# Fitting a nanobody to a helical surface of a DUF1476 protein

The surface this binder covers is built from helices and mixes hydrophobic side chains with polar and charged ones, many of them glutamates. It belongs to a DUF1476 domain-containing protein from Pseudomonadota, and the sequence shown may be one domain of that protein. The binder is a 125-residue nanobody. All structures and binding outcomes here are computed, and none comes from an assay.

Target sequence: MGRLFEDRERAEELLFARSEEARFLAHCNALRKLAAYAGERRGLDMQATETYAETLISLSVEGHRDAELLEQVRADIAARNDTIDASEMTAVFGRCLASAAEEMRATR

Starting nanobody: QVQLVESGGGVVQPGRSLRLSCAASGSIFSIPIMGWYRQAPGKQRELVASIAKSGGNTNYADSVKGRFTISRDNSKNTMYLQMNSLKPEDTAVYYCYALALVPTPSGTLILELYWGQGTQVTVSS

Predicted structure:
Amino acid sequence: MGRLFEDRERAEELLFARSEEARFLAHCNALRKLAAYAGERRGLDMQATETYAETLISLSVEGHRDAELLEQVRADIAARNDTIDASEMTAVFGRCLASAAEEMRATR
Amino acid sequence: QVQLVESGGGVVQPGRSLRLSCAASGSIFSIPIMGWYRQAPGKQRELVASIAKSGGNTNYADSVKGRFTISRDNSKNTMYLQMNSLKPEDTAVYYCYALALVPTPSGTLILELYWGQGTQVTVSS
């Protein structure tokens, strides 16, 4: 019982770690896609768009929630005299998440 | 194929310093984020520090703020962790990680996560 319990507990930890890593990667890839969307609307070049993606990812790693990140992206788009409401911003991000998840499955 | 190699671990007395290094090699377009996790015996792996490619976005665990400094040299794809005022609680295996943009066979770029093999840091009197 103890040996089997320890083996089961280790297996559960490994599966949890793999699923958390996959979720983290999908989320980071989605943020990169979100940055690309915002970059196009803001007229950013390729380098500035990648720097923006790094900023969003860094804020996420720092512990900022998606809602806070989406508010920041909306504000940055608005600073260029372009507008997107909160529900549309959420829909865009939902598509980024779906696209990133599909892309990761395809690269397996 | 991407590889991360840590170095700089060792055994030191409390209050001393160590500097860890992590070098990334392989087919890499860029490395947006690099960082360090640590794992003490019987504990879960925890974030220590991370740093963006630009160097301006750094993150530290509360337990190491003011004592540890993360930096990176993008020309060598290498990052460093300066660990000052080490405490017995810092004893762990330190793992570097990299969130790297790598080319897919189709030529597009995707973020992937890579881990080093780990380097032991032991702080004991």

Residues are numbered sequentially along each chain, without an antibody numbering scheme. The nanobody's CDR3 loop lies against the target stretch from Glu21 to Arg32 and reaches target Glu103, Met104 and Thr107. CDR1 and CDR2 meet the target between Glu54 and Glu62.

Every change is made in the nanobody. Each trial is built on, and compared with, the working design, which is the best one so far.

## Trial 1: Leu99Pro

Leu99 in CDR3 packs against target Phe24 and Cys28. Replacing it with proline brings a large predicted loss, and the model can no longer place the binder with confidence. Proline has less reach and constrains the backbone, either of which could unsettle the loop. The starting design stays.

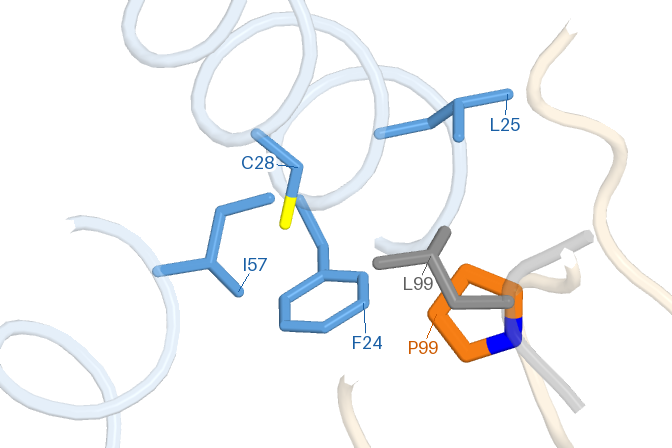
Leu99Pro near target Phe24, Leu25, Cys28 and Ile57, with the old side chain gray, the new one orange and target residues blue. Only one of the repeated predictions is pictured each time, with dashes for its possible hydrogen bonds; only those that persist from model to model count as bonds in the text.

## Trial 2: Leu111Gly

Leu111 in CDR3 rests on target Cys28, Asn29 and Arg32, and its backbone hydrogen-bonds to that asparagine. With glycine here, predicted binding is much weaker and no reliable pose emerges. Glycine could still form a backbone bond, so lost packing or added flexibility is the likelier cause. The leucine remains.

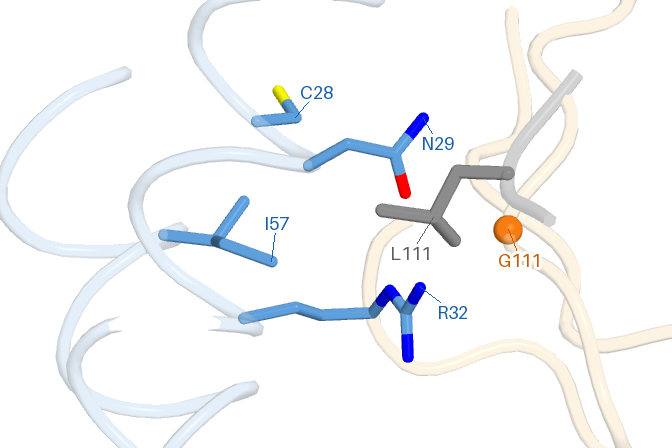
Leu111Gly beside target Cys28, Asn29, Arg32 and Ile57.

## Trial 3: Asn57His and Thr108Gly

Asn57 in CDR2 touches target Ser58, while Thr108 in CDR3 only grazes target Glu103. Together the changes give a large predicted gain and enter the working design.

His57 contacts both Ser58 and Leu59 of the target, and Gly108 has no steady partner. Elsewhere, the binder's framework residue Trp115 gains a hydrogen bond to target Glu21. The histidine ring may cover more surface and the glycine may let CDR3 settle, but their contributions cannot be separated.

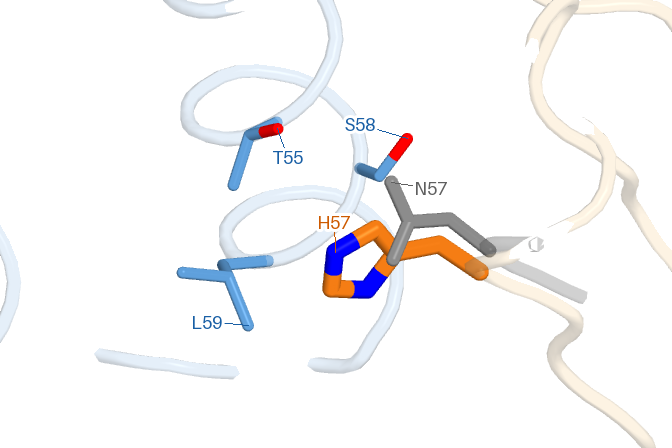
Asn57His with target Thr55, Ser58 and Leu59.

## Trial 4: Ile33Leu and His57Asn

Ile33 in CDR1 packs against target Ile57 and Ser58, and the binder's His57 against target Ser58 and Leu59. The pair of changes is predicted to weaken binding greatly, so neither is kept.

The binder shifts, bringing Leu33 to target Val61 and Asn57 to target Glu62. In CDR3, Thr104 loses target Thr107, and Ile110 loses target Glu103 and Met104. Changes at one side of the interface can apparently disturb the other, though either could be responsible.

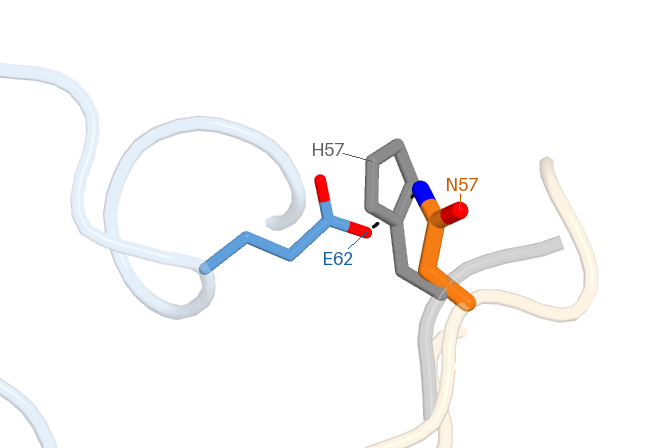
His57Asn near target Glu62, with the old binder laid onto the new pose.

## Trial 5: Lys53Arg

Lys53 in CDR2 lies against target Glu54. With arginine, predicted binding is stronger, and the change joins the working design.

Arg53 keeps the packing and adds a salt bridge to Glu54, while the binder's His57 gains a hydrogen bond to target Glu62. Both lysine and arginine are positive, so the advantage probably lies in the reach and geometry of the guanidinium group, which pairs well with a carboxylate.

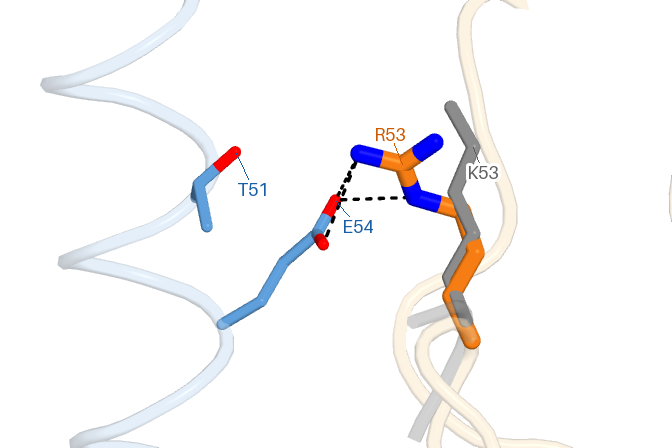
Lys53Arg with target Thr51 and Glu54.

## Trial 6: Ile110Arg and Leu113Ile

In CDR3, Ile110 sits against target Glu103, Met104 and Thr107, and Leu113 against target Glu21 and Leu25. The result is a large predicted loss, and both changes are dropped.

Arg110 finds no steady contact, despite the glutamate available. Ile113 keeps its partners and adds target Phe24. The pose moves, the binder's Ile33 meets target Val61, and Leu111 loses its backbone bond to target Asn29. Lost hydrophobic packing at position 110 is a plausible cause, but it is not isolated here.

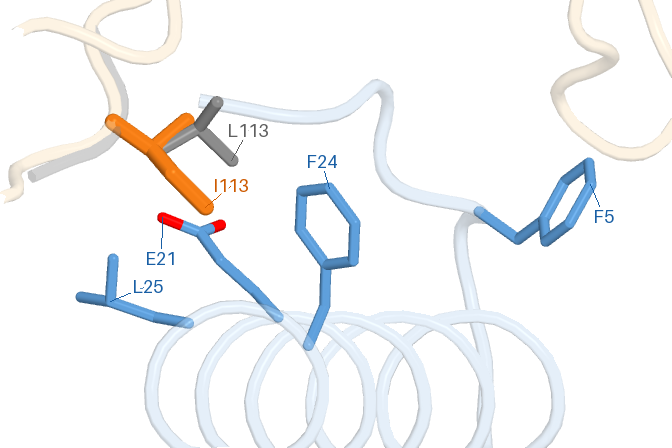
Leu113Ile among target Phe5, Glu21, Phe24 and Leu25.

## Trial 7: Leu101Arg and Leu113Val

Leu101 in CDR3 packs against target Arg32, and Leu113 against target Glu21 and Leu25. Predicted binding is far weaker, with no dependable placement of the binder. Arg101 may repel the target arginine, and valine may be too short at position 113. Both leucines stay.

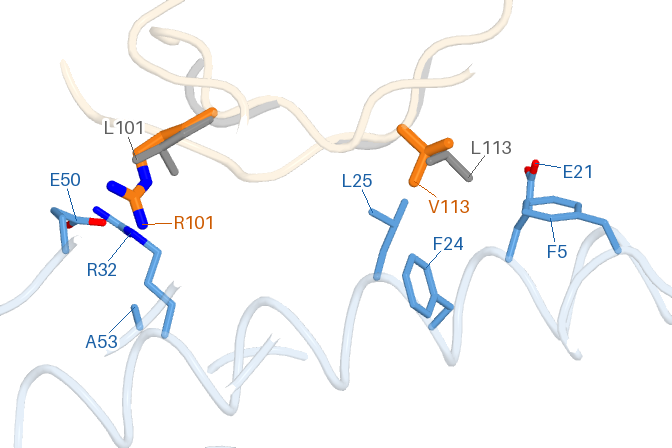
Leu101Arg and Leu113Val laid onto the earlier pose, near target Glu21, Phe24, Leu25 and Arg32.

## Trial 8: Leu109Trp

Leu109 in CDR3 hydrogen-bonds to target Arg32 through its backbone. Tryptophan is predicted to weaken binding sharply and is set aside.

Trp109 only brushes target Arg32 and Glu103. The backbone bond is gone, as is the bond from the binder's His57 to target Glu62. A bulky side chain may spoil a backbone contact by altering how the loop sits.

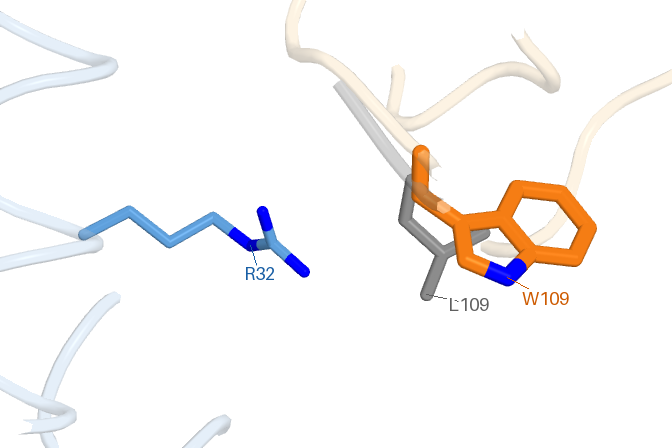
Leu109Trp beside target Arg32.

## Trial 9: Phe29Ser and Ile110Leu

The binder's Phe29 in CDR1 has no steady target contact, whereas Ile110 touches target Glu103, Met104 and Thr107. Predicted binding is about the same, so the working design stands.

Ser29 likewise stays clear of the target. Leu110 retains the isoleucine's partners and adds target Asn29. An aliphatic side chain of equal size appears acceptable here, although the extra contact brings no evident benefit.

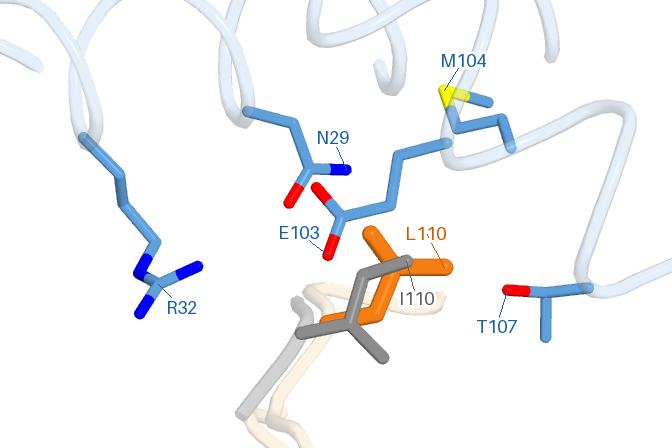
Ile110Leu with target Asn29, Arg32, Glu103, Met104 and Thr107.

## Trial 10: Leu99Phe and Leu101Lys

These CDR3 leucines contact the same stretch of the target, Leu99 at Phe24 and Cys28, and Leu101 at Arg32. A large predicted loss follows, and the binder's position becomes uncertain. The ring may fit poorly, the lysine may repel target Arg32, or both. Neither change is adopted.

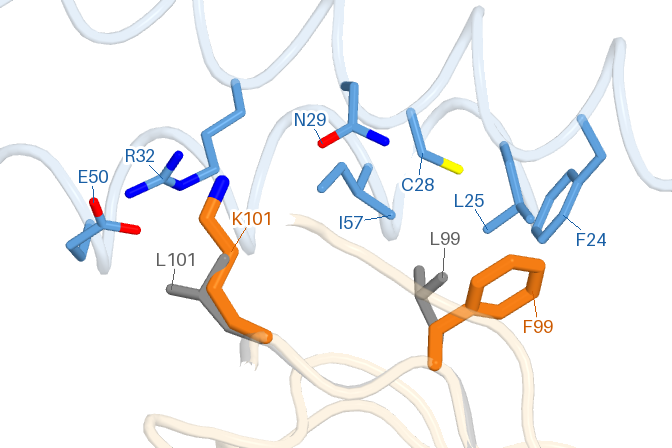
Leu99Phe and Leu101Lys laid onto the earlier pose, near target Phe24, Cys28 and Arg32.

## Trial 11: Ile33Met and Leu111Met

Ile33 now touches target Ser58, and Leu111 packs against target Cys28, Asn29 and Arg32. The methionines are predicted to weaken binding greatly and are discarded.

In a shifted pose, Met33 contacts target Ser58 and Val61. Met111 keeps its packing and backbone bond with target Asn29, but trades target Cys28 and Arg32 for Ile57. Flexible, unbranched chains may locate the binder less precisely than the branched originals.

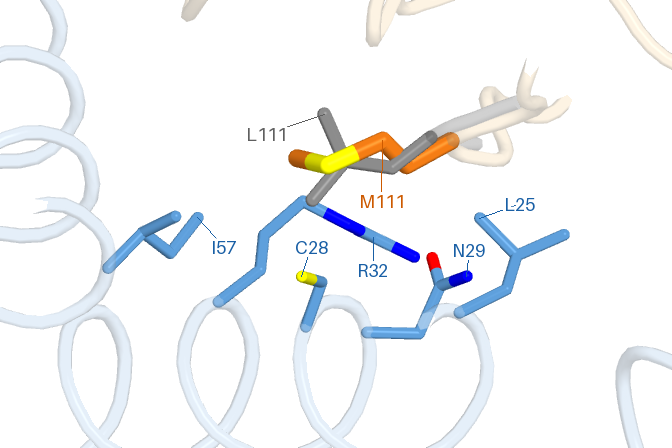
Leu111Met among target Leu25, Cys28, Asn29, Arg32 and Ile57.

## Trial 12: Leu101Tyr

Leu101 rests against target Arg32. Tyrosine produces a large predicted loss, so leucine is retained. Tyr101 still packs against the same arginine, and the contacts do not explain the result. Since tyrosine is uncharged, repulsion cannot be a general explanation for losses at this position.

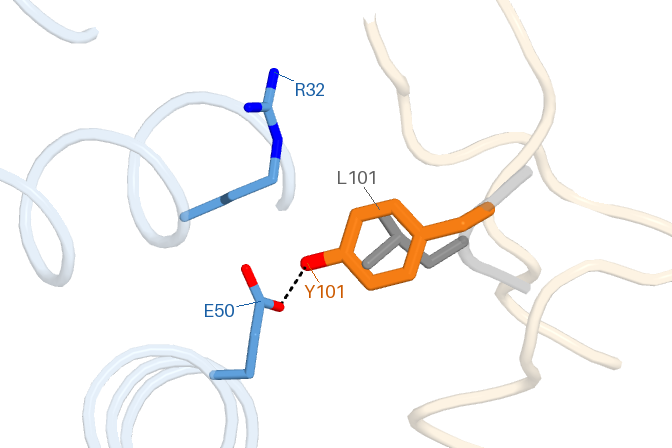
Leu101Tyr with target Arg32 and Glu50.

## Trial 13: Ile110Val

Ile110 lies on the patch formed by target Glu103, Met104 and Thr107. With valine, predicted binding is much weaker, and the change is rejected.

Val110 has no lasting contact, and the binder moves. Valine is just one carbon smaller than isoleucine, which suggests that reach matters here as well as hydrophobicity.

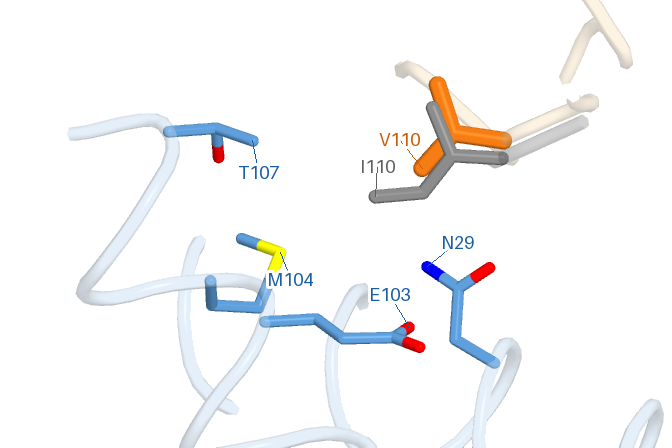
Ile110Val near target Asn29, Glu103, Met104 and Thr107.

## Trial 14: Leu101Ile and Leu113His

Leu101 contacts target Arg32, and Leu113 contacts target Glu21 and Leu25. This combination brings a large predicted loss and yields no trustworthy pose. Isoleucine branches closer to the backbone, and histidine puts a polar ring beside a target leucine, so either could disrupt packing. The working design is unchanged.

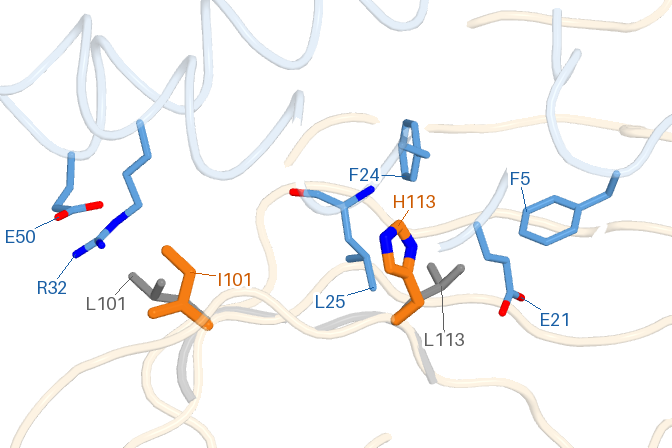
Leu101Ile and Leu113His laid onto the earlier pose, near target Glu21, Phe24, Leu25 and Arg32.

## Trial 15: Leu99Tyr

Leu99 sits against target Phe24 and Cys28. Tyrosine is predicted to weaken binding and is not carried forward.

Tyr99 keeps target Phe24 but exchanges Cys28 for Leu25 as the pose shifts. The binder's Phe29 meets target Glu50 and Glu54, and its Ser30 meets Glu54. Meanwhile, binder Pro32 and Arg53 lose their packing against that Glu54, and Ile33 leaves target Ser58. The ring seems to fit only at the cost of rearranging the interface.

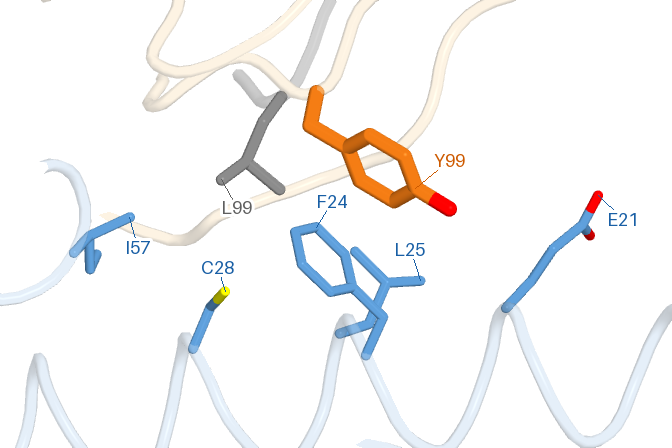
Leu99Tyr among target Glu21, Phe24, Leu25, Cys28 and Ile57.

## Trial 16: Asn59Met

Asn59 in CDR2 touches target Glu62. Methionine leaves predicted binding essentially unchanged, and asparagine stays. Met59 packs against the same glutamate, suggesting that this contact does not depend on the asparagine's amide.

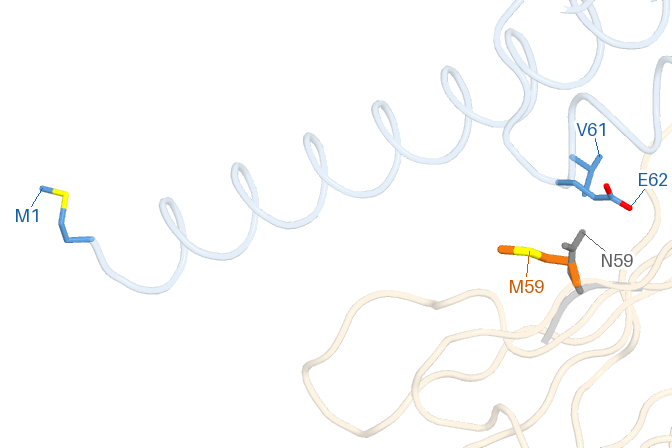
Asn59Met with target Met1, Val61 and Glu62.

## Trial 17: Ile110Phe

Ile110 spans target Glu103, Met104 and Thr107. With phenylalanine, predicted binding is weaker, so isoleucine remains.

Phe110 keeps only target Glu103, and the binder's Arg53 loses its packing against target Glu54. A flat ring probably matches this patch less well than isoleucine or leucine, though it costs less than the shorter valine.

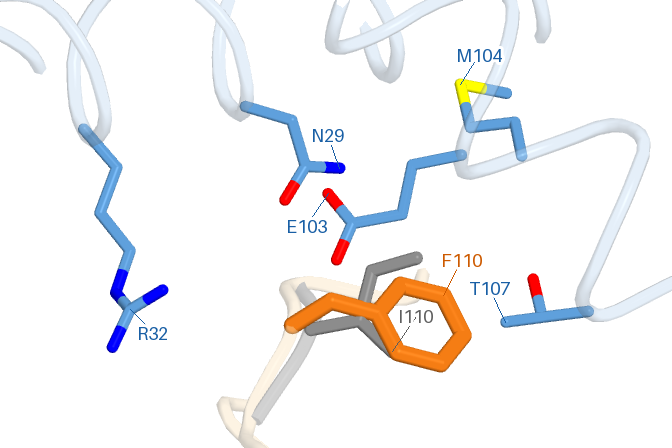
Ile110Phe near target Asn29, Arg32, Glu103, Met104 and Thr107.

## Trial 18: Leu99Phe

Leu99, which packs against target Phe24 and Cys28, now becomes phenylalanine with no accompanying change. The predicted loss is large, no convincing pose is found, and leucine stays.

This change alone would therefore suffice to explain trial 10. Both aromatic replacements suggest a site better shaped for leucine, but the contacts do not show why tyrosine does less harm.

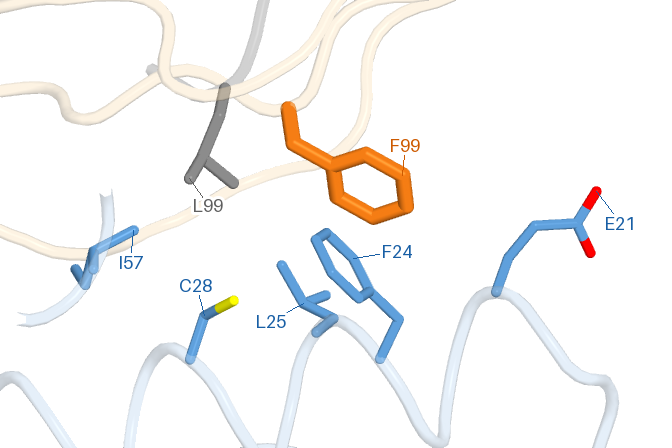
Leu99Phe with target Glu21, Phe24, Leu25, Cys28 and Ile57.

## Trial 19: Asn59Phe and Leu111Met

Asn59 touches target Glu62, while Leu111 packs against target Cys28, Asn29 and Arg32. Predicted binding is far weaker, and neither change is kept.

Phe59 still contacts target Glu62. Met111 keeps the backbone bond to target Asn29 but packs against target Arg32 and Ile57, and the binder's Trp115 loses its bond to target Glu21. As in trial 11, Met111 gives up target Cys28. That makes it a suspect, although it is never tested alone.

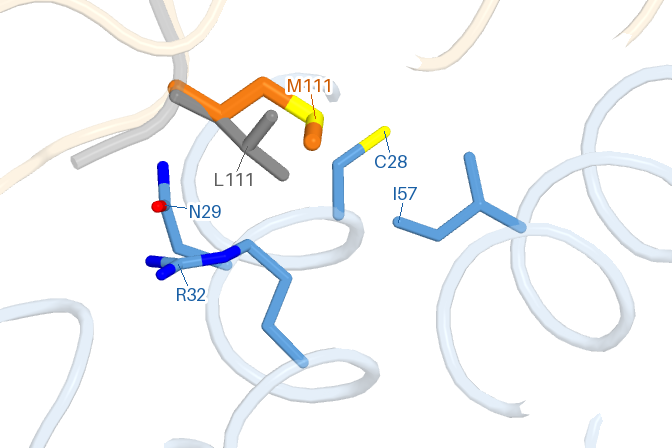
Leu111Met beside target Cys28, Asn29, Arg32 and Ile57.

## The final design

The best design is the one from trial 5, carrying Lys53Arg, Asn57His and Thr108Gly. Its interface is modelled with confidence, and its predicted binding is much stronger than that of the starting nanobody.

Final nanobody: QVQLVESGGGVVQPGRSLRLSCAASGSIFSIPIMGWYRQAPGKQRELVASIARSGGHTNYADSVKGRFTISRDNSKNTMYLQMNSLKPEDTAVYYCYALALVPTPSGGLILELYWGQGTQVTVSS

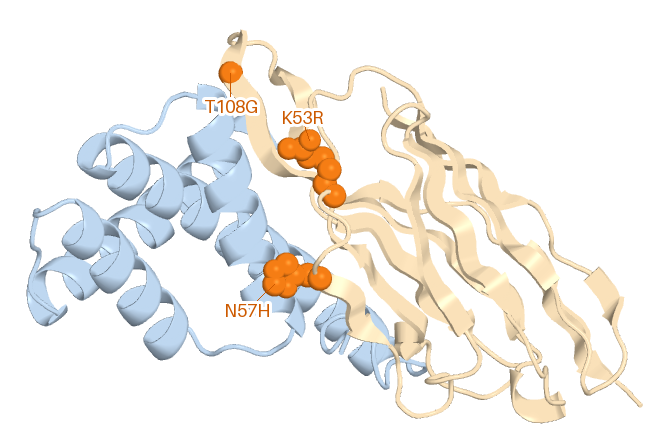
The whole final complex, with the target pale blue, the binder pale orange and side chains that differ from the start as orange spheres.

## What the predictions favor against this target

In CDR3, the predictions favor medium-sized, branched aliphatic side chains. Leu99 covers target Phe24 and Cys28, Leu101 meets target Arg32, Leu111 lies against target Cys28, Asn29 and Arg32, and Leu113 covers target Glu21 and Leu25. Position 110 suits isoleucine, or apparently leucine, reaching target Glu103, Met104 and Thr107. Backbone bonds from Leu109 to target Arg32 and from Leu111 to target Asn29 are worth preserving, as is the bond from Trp115 to target Glu21.

In CDR2, the predictions favor polar partners for the target's glutamates: Arg53 for Glu54, and His57 for Glu62. The gain with His57 is seen only together with Gly108. Position 59 tolerates asparagine or methionine. In CDR1, Pro32 and Ile33 pack against target Glu54 and Ser58, and both variants that replace Ile33 bring predicted losses.

The predictions argue against aromatic rings at binder positions 99, 101, 109 and 110, proline at 99, and shorter side chains at 110 and 111. Positive charges at 101 or 110, methionine at 111 and replacements of Leu113 also look unfavorable, though these appear only in paired changes.